Interviewer: This site on the phage gp6-like head-tail connector protein mixes acidic, basic and oily side chains across helices and loops, and a nanobody has to accommodate them side by side.

The target: MITLERAKLQCRVDHDDEDVLFLEWIAQADEEIAIDIDRKIISNESERTSETDIVDCKKLDNARLVFIEYKYSRSLEGKPQAYWDILQPIREMGV

The starting nanobody: QVQLQESGGGLVQPGGSLRLSCAASGFTFSNAEMSWVRQAPGEGREWVSDIASSGSFKYYADSVKGRFTIARDNVKNTLYLLMDSLKSDDTAVYYCARFSYDPSTGELILYWGQGTQVTVSS

How do they meet?

Designer: Every structure and binding effect here comes from prediction, not measurement. With each chain numbered sequentially, the nanobody's CDR1 and CDR2 lie along the target helix spanning L21 to I35. Binder E33 and D50 form salt bridges with target K71, while CDR3 reaches the target loop around G78 and the helix beyond.

Interviewer: Suppose someone swaps F57K, Y59R and G106A into the nanobody. Is that an upgrade for binding?

Designer: No, a large predicted downgrade. Binder F57 rests on target E24, A27 and Q28, and binder Y59 on target L21, W25, Q28 and K71. Binder G106 only grazes the surface. The variant has no reliable pose, so blaming the lost rings is an inference.

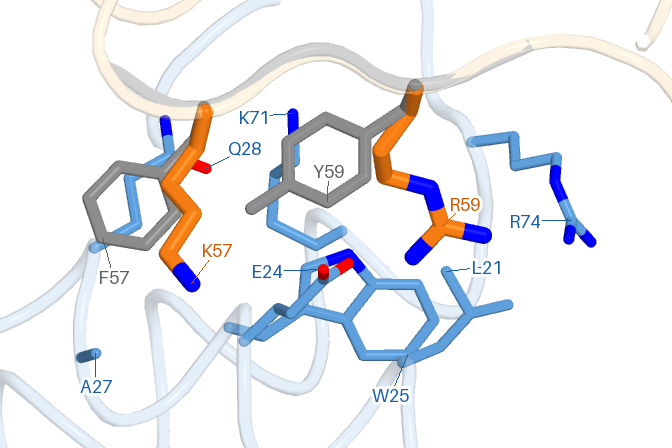
Y59R and F57K overlaid on the earlier pose near target W25, A27 and Q28, with old side chains gray, new ones orange and target residues blue. Dashes in these pictures mark polar contacts in a single prediction; the description keeps to bonds found in a majority of the models.

Interviewer: Do F57G and Y101I leave the target bound more firmly than the best design so far does?

Designer: No, far less firmly in the prediction, with no dependable placement. Glycine removes the side chain at binder 57, and isoleucine cannot reproduce binder Y101's hydrogen bond to target Q81. Either loss could matter.

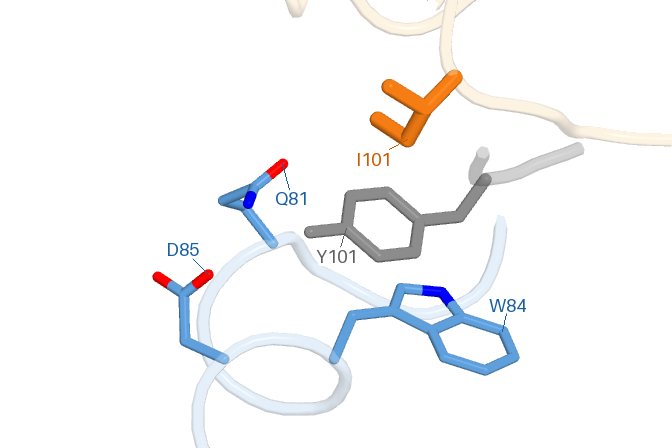
Y101I overlaid on the earlier pose beside target Q81 and W84.

Interviewer: Assume N31V, Y59V and G106L are introduced. Is binding predicted to drop?

Designer: Yes, sharply. Binder N31 originally touches target I35, and binder Y59 hydrogen-bonds to target Q28. Valine lacks tyrosine's reach and hydroxyl, a plausible cost, but the new contacts are uncertain and no mutation is isolated.

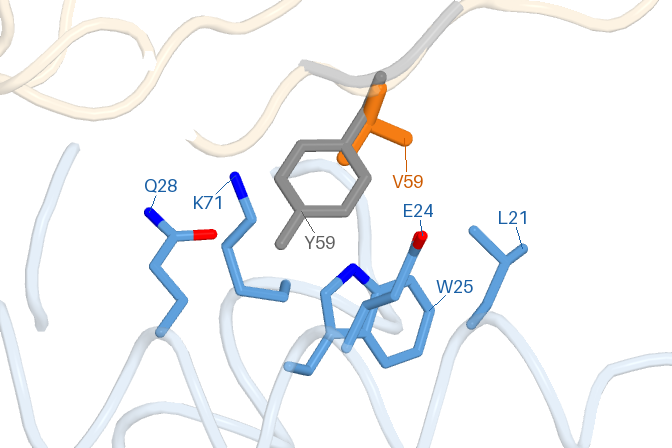
Y59V overlaid on the earlier pose near target L21, W25 and Q28.

Interviewer: Claim: the N31M, F57N, Y59D design binds better than the best so far. Agree or disagree?

Designer: Disagree; it is predicted to bind far worse and finds no convincing pose. Small polar groups replace both rings on the target helix, and the aspartate may also be repelled by target E24.

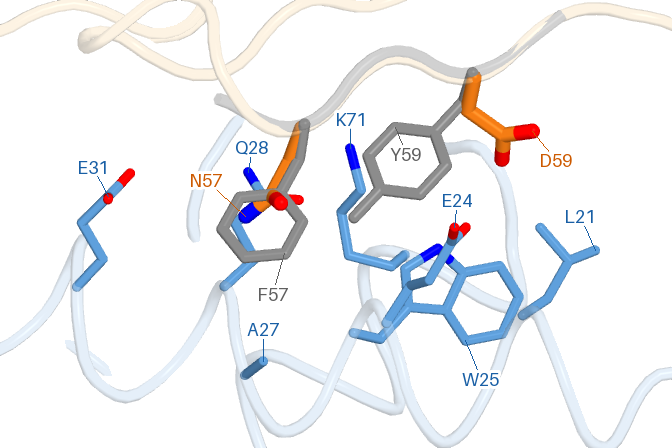
F57N and Y59D overlaid on the earlier pose near target E24, W25 and Q28.

Interviewer: Does the E33N, F99Y design lose affinity?

Designer: Yes, much of its predicted affinity. Neutral asparagine cannot keep binder E33's salt bridge with target K71, and tyrosine adds a hydroxyl where binder F99 meets target L76, E77 and G78. The new arrangement is unresolved, and either mutation could be responsible.

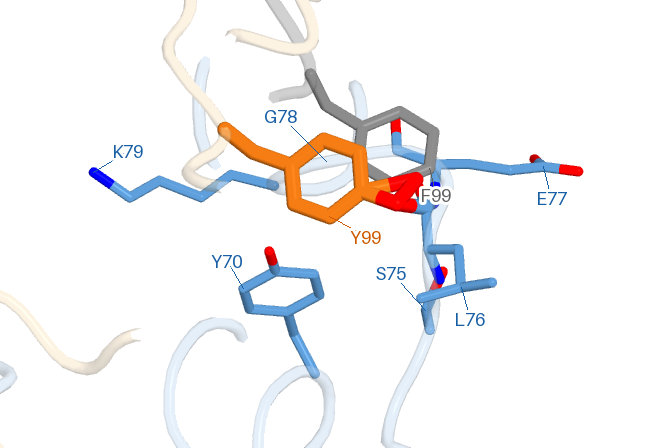
F99Y beside target L76, E77 and G78.

Interviewer: Suppose F57L goes in alone. An upgrade?

Designer: No, a large computed downgrade, without a trustworthy pose. Leucine is still hydrophobic, so oiliness alone seems insufficient. The surface formed by target E24, A27 and Q28 probably suits a broad, flat ring better than a branched chain.

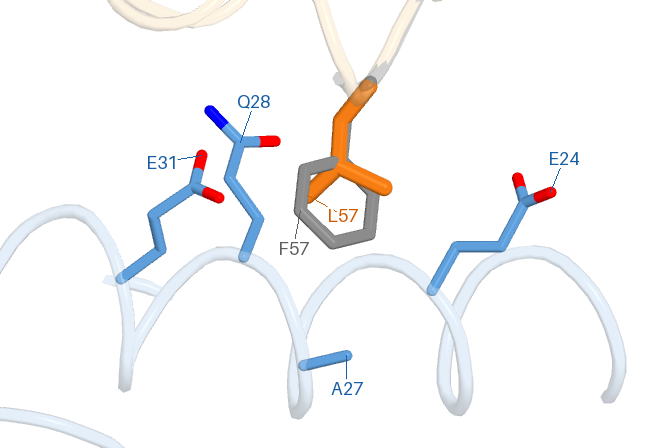
F57L overlaid on the earlier pose against target E24, A27 and Q28.

Interviewer: I'm curious whether E33D and Y59N hold the target more firmly.

Designer: No, far less firmly, as modelled. Aspartate keeps binder E33's charge but may fall short of target Q28, Y70 and K71. Asparagine gives up the ring lying against target L21 and W25. With the pose uncertain, both remain suspects.

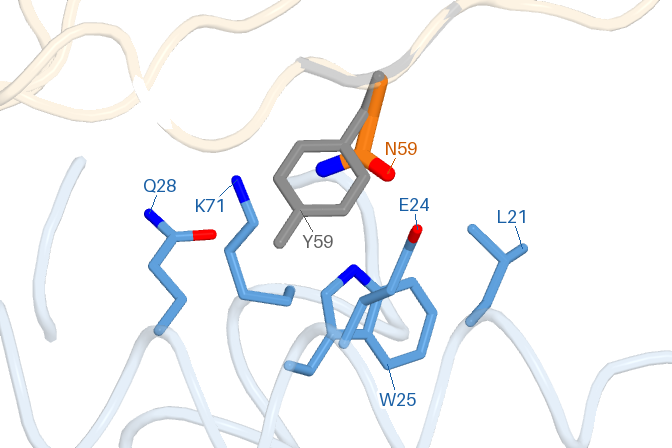
Y59N overlaid on the earlier pose near target L21, W25 and K71.

Interviewer: Assume S53I, Y101E and L108R are introduced. Is binding predicted to drop?

Designer: Yes, it is predicted to drop, and no clear pose emerges. Isoleucine removes binder S53's hydroxyl, a partner for target E32, while glutamate replaces the ring against target Q81 and W84. Binder L108 has little contact to lose, though arginine could bring problems of its own.

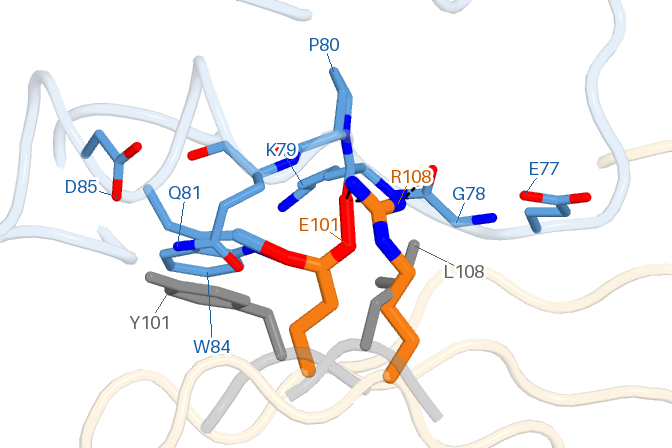
L108R and Y101E near target K79, Q81 and W84.

Interviewer: Claim: D50Y, S54H and F99H make a better binder. Agree?

Designer: Disagree; predicted binding is far worse. Binder D50's salt bridge to target K71 becomes impossible, and a bulky histidine replaces the serine bonded to target E31. The variant cannot be placed reliably, so the effect at the target loop is unclear.

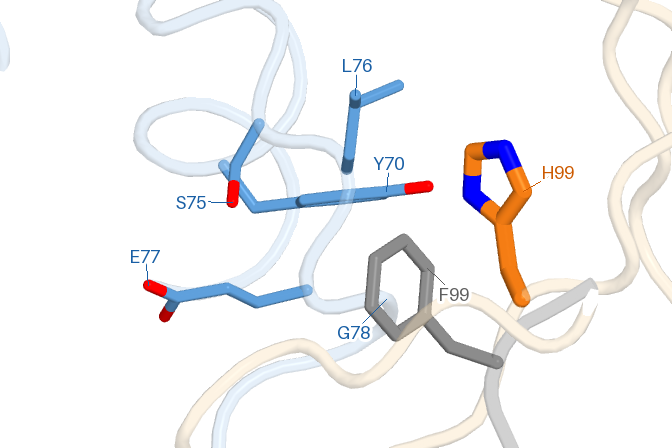
F99H overlaid on the earlier pose beside target L76, E77 and G78.

Interviewer: Does the F99N, E107K, L110V design lose affinity?

Designer: No, it gains predicted affinity and becomes the best design so far. Binder N99 keeps only target G78 of the phenylalanine's contacts. Binder V110 settles against target E77, where leucine only brushed target L76, and binder K107 now skims target Q81. Smaller side chains may fit this loop better, but the mutations share the credit.

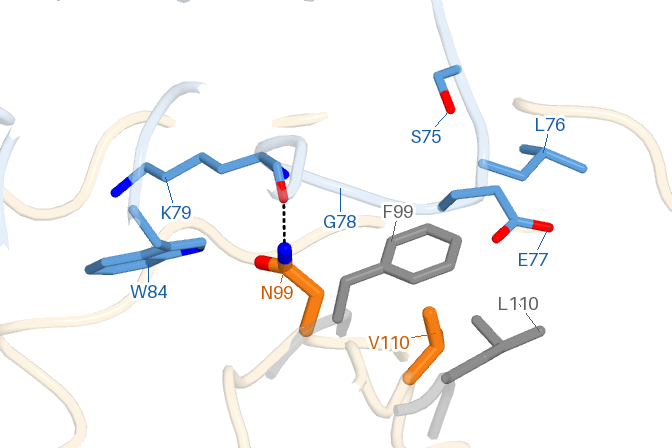
F99N and L110V beside target L76, E77 and G78.

Interviewer: Suppose S56R and L108S are added to that. An upgrade?

Designer: Yes, a predicted upgrade, and both carry forward. Binder S56 hardly reaches target E31, whereas arginine lies against it and forms a salt bridge. Binder 108 trades leucine's contact with target P80 for hydrogen bonds to the target's K79 backbone and W84, plus one through its own backbone to target Q81. Both look like better polar matches, though neither is assessed alone.

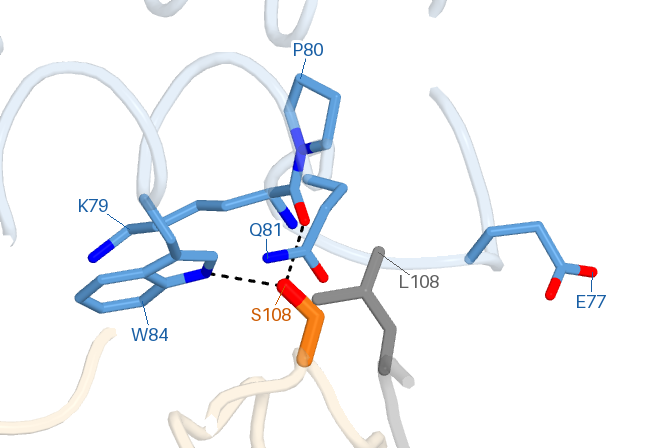
L108S among target K79, P80, Q81 and W84.

Interviewer: Does F57Y leave the target bound more firmly than the best design so far does?

Designer: No, about as firmly in the model, so phenylalanine stays. Tyrosine still covers target E24, A27 and Q28, although binder 56 and 57 both lose packing against target E31. Set beside the leucine result, this suggests that the ring matters and the hydroxyl adds little.

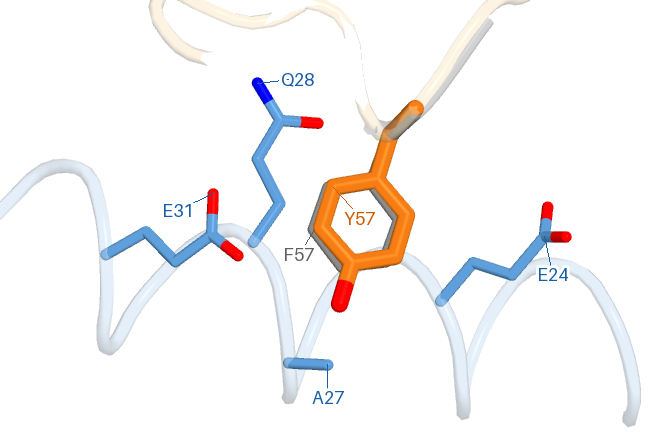
F57Y near target E24, A27, Q28 and E31.

Interviewer: Assume E33L and N99H are introduced. Is binding predicted to drop?

Designer: Yes, steeply, leaving no credible pose. Leucine can neither pair with target K71 nor hydrogen-bond to target Q28 and Y70. Histidine may also disturb binder N99's bond to the target K79 backbone. Their shares of the loss are unknown.

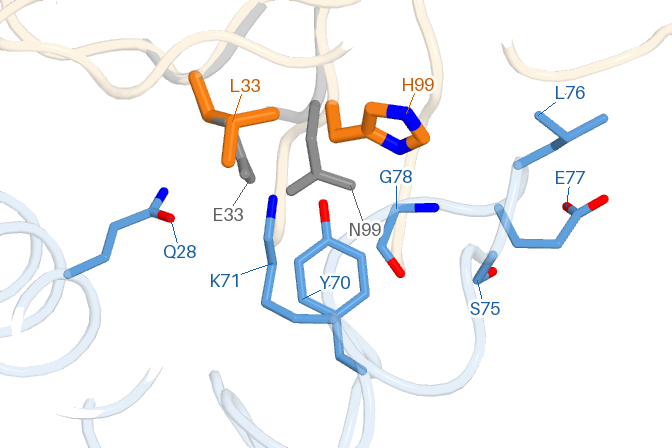
E33L and N99H overlaid on the earlier pose near target Q28, K71 and G78.

Interviewer: Claim: S53N, Y101E and V110W improve on the best design so far. Agree or disagree?

Designer: Disagree; computed binding is worse. Binder W110 spreads over target L76 to G78 and bonds to the backbone there, and binder E101 gains a salt bridge with target R91. But binder 53 exchanges its hydrogen bonds to target E32 for contact with target I35, and binder 101 loses its bond to target Q88. The losses apparently outweigh the attractive new contacts.

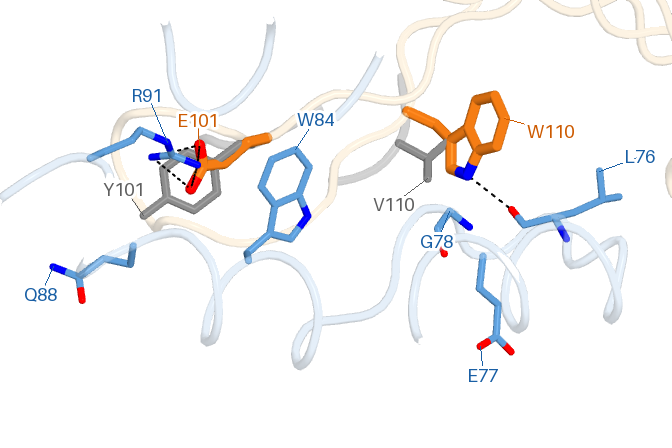
V110W and Y101E near target L76, E77, W84 and R91.

Interviewer: Does the N99D design lose affinity?

Designer: No, predicted affinity rises, making this the best design so far. Aspartate keeps asparagine's contact with target G78 and its hydrogen bond to the target K79 backbone, and adds a salt bridge with that lysine. The shape hardly changes, so charge is the likely benefit, even though hydrogen bonds to target Y70 and Q81 disappear elsewhere.

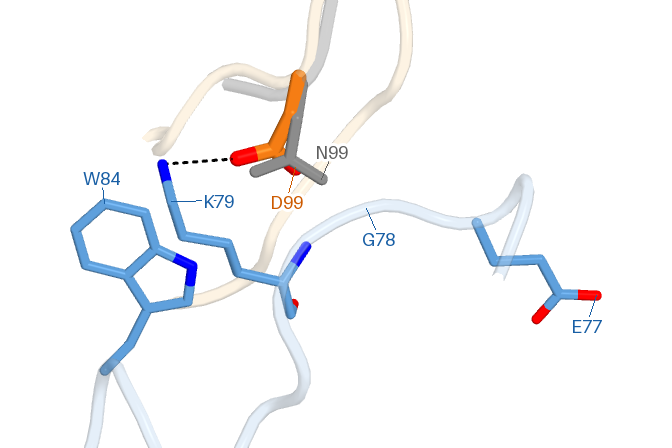
N99D beside target G78 and K79.

Interviewer: Suppose someone swaps in Y101L, K107S and S108Q. Is that an upgrade?

Designer: No, more of a wash in the prediction, so they are not kept. Binder 101 lets go of target Q88 and R91, binder 107 loses a glancing contact, and binder 108 loses its bonds to target K79 and W84. New hydrogen bonds, from binder D99 to target Y70 and binder S100 to the target K79 backbone, may compensate, but the contacts don't fully explain the tie.

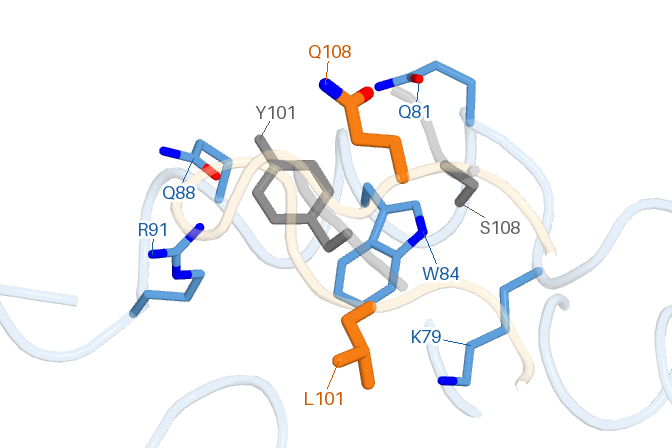
Y101L and S108Q near target K79, W84, Q88 and R91.

Interviewer: Which design ranks highest overall?

Designer: The one carrying S56R, F99D, E107K, L108S and L110V relative to the start. It is predicted to bind far better than the starting nanobody, with a confidently modelled interface.

Its sequence: QVQLQESGGGLVQPGGSLRLSCAASGFTFSNAEMSWVRQAPGEGREWVSDIASSGRFKYYADSVKGRFTIARDNVKNTLYLLMDSLKSDDTAVYYCARDSYDPSTGKSIVYWGQGTQVTVSS

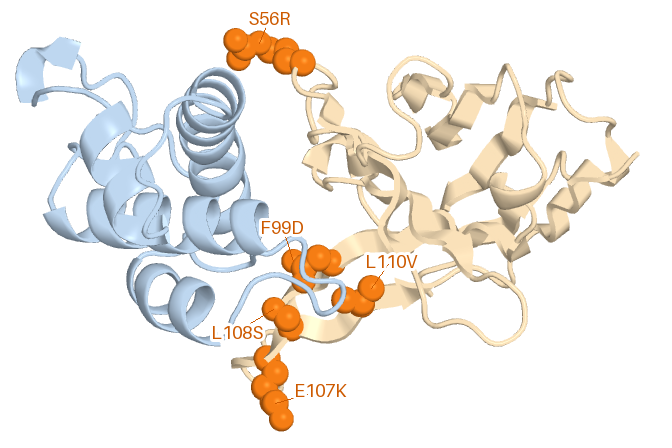
The whole final complex, with the target pale blue, the binder pale orange and side chains that differ from the start as orange spheres.

Interviewer: What does this target want from a binder?

Designer: The predictions favor aromatic rings at binder 57 and 59, against the helix around target Q28. The evidence is direct at 57, where phenylalanine or tyrosine serves, while 59 only changes alongside other positions. They also favor complementary charges: binder E33 and D50 for target K71, binder R56 for target E31, and binder D99 for target K79, the only one of these isolated by a single mutation.

Small hydrogen-bonding serines at binder 53 and 54 suit target E32 and E31. In CDR3, binder Y101, S108 and V110 complete the favored interface, though 101, 107 and 108 tolerate a joint replacement. The predictions argue against stripping the CDR2 rings, removing the acids facing target K71, or putting bulky side chains at binder 53 and 54.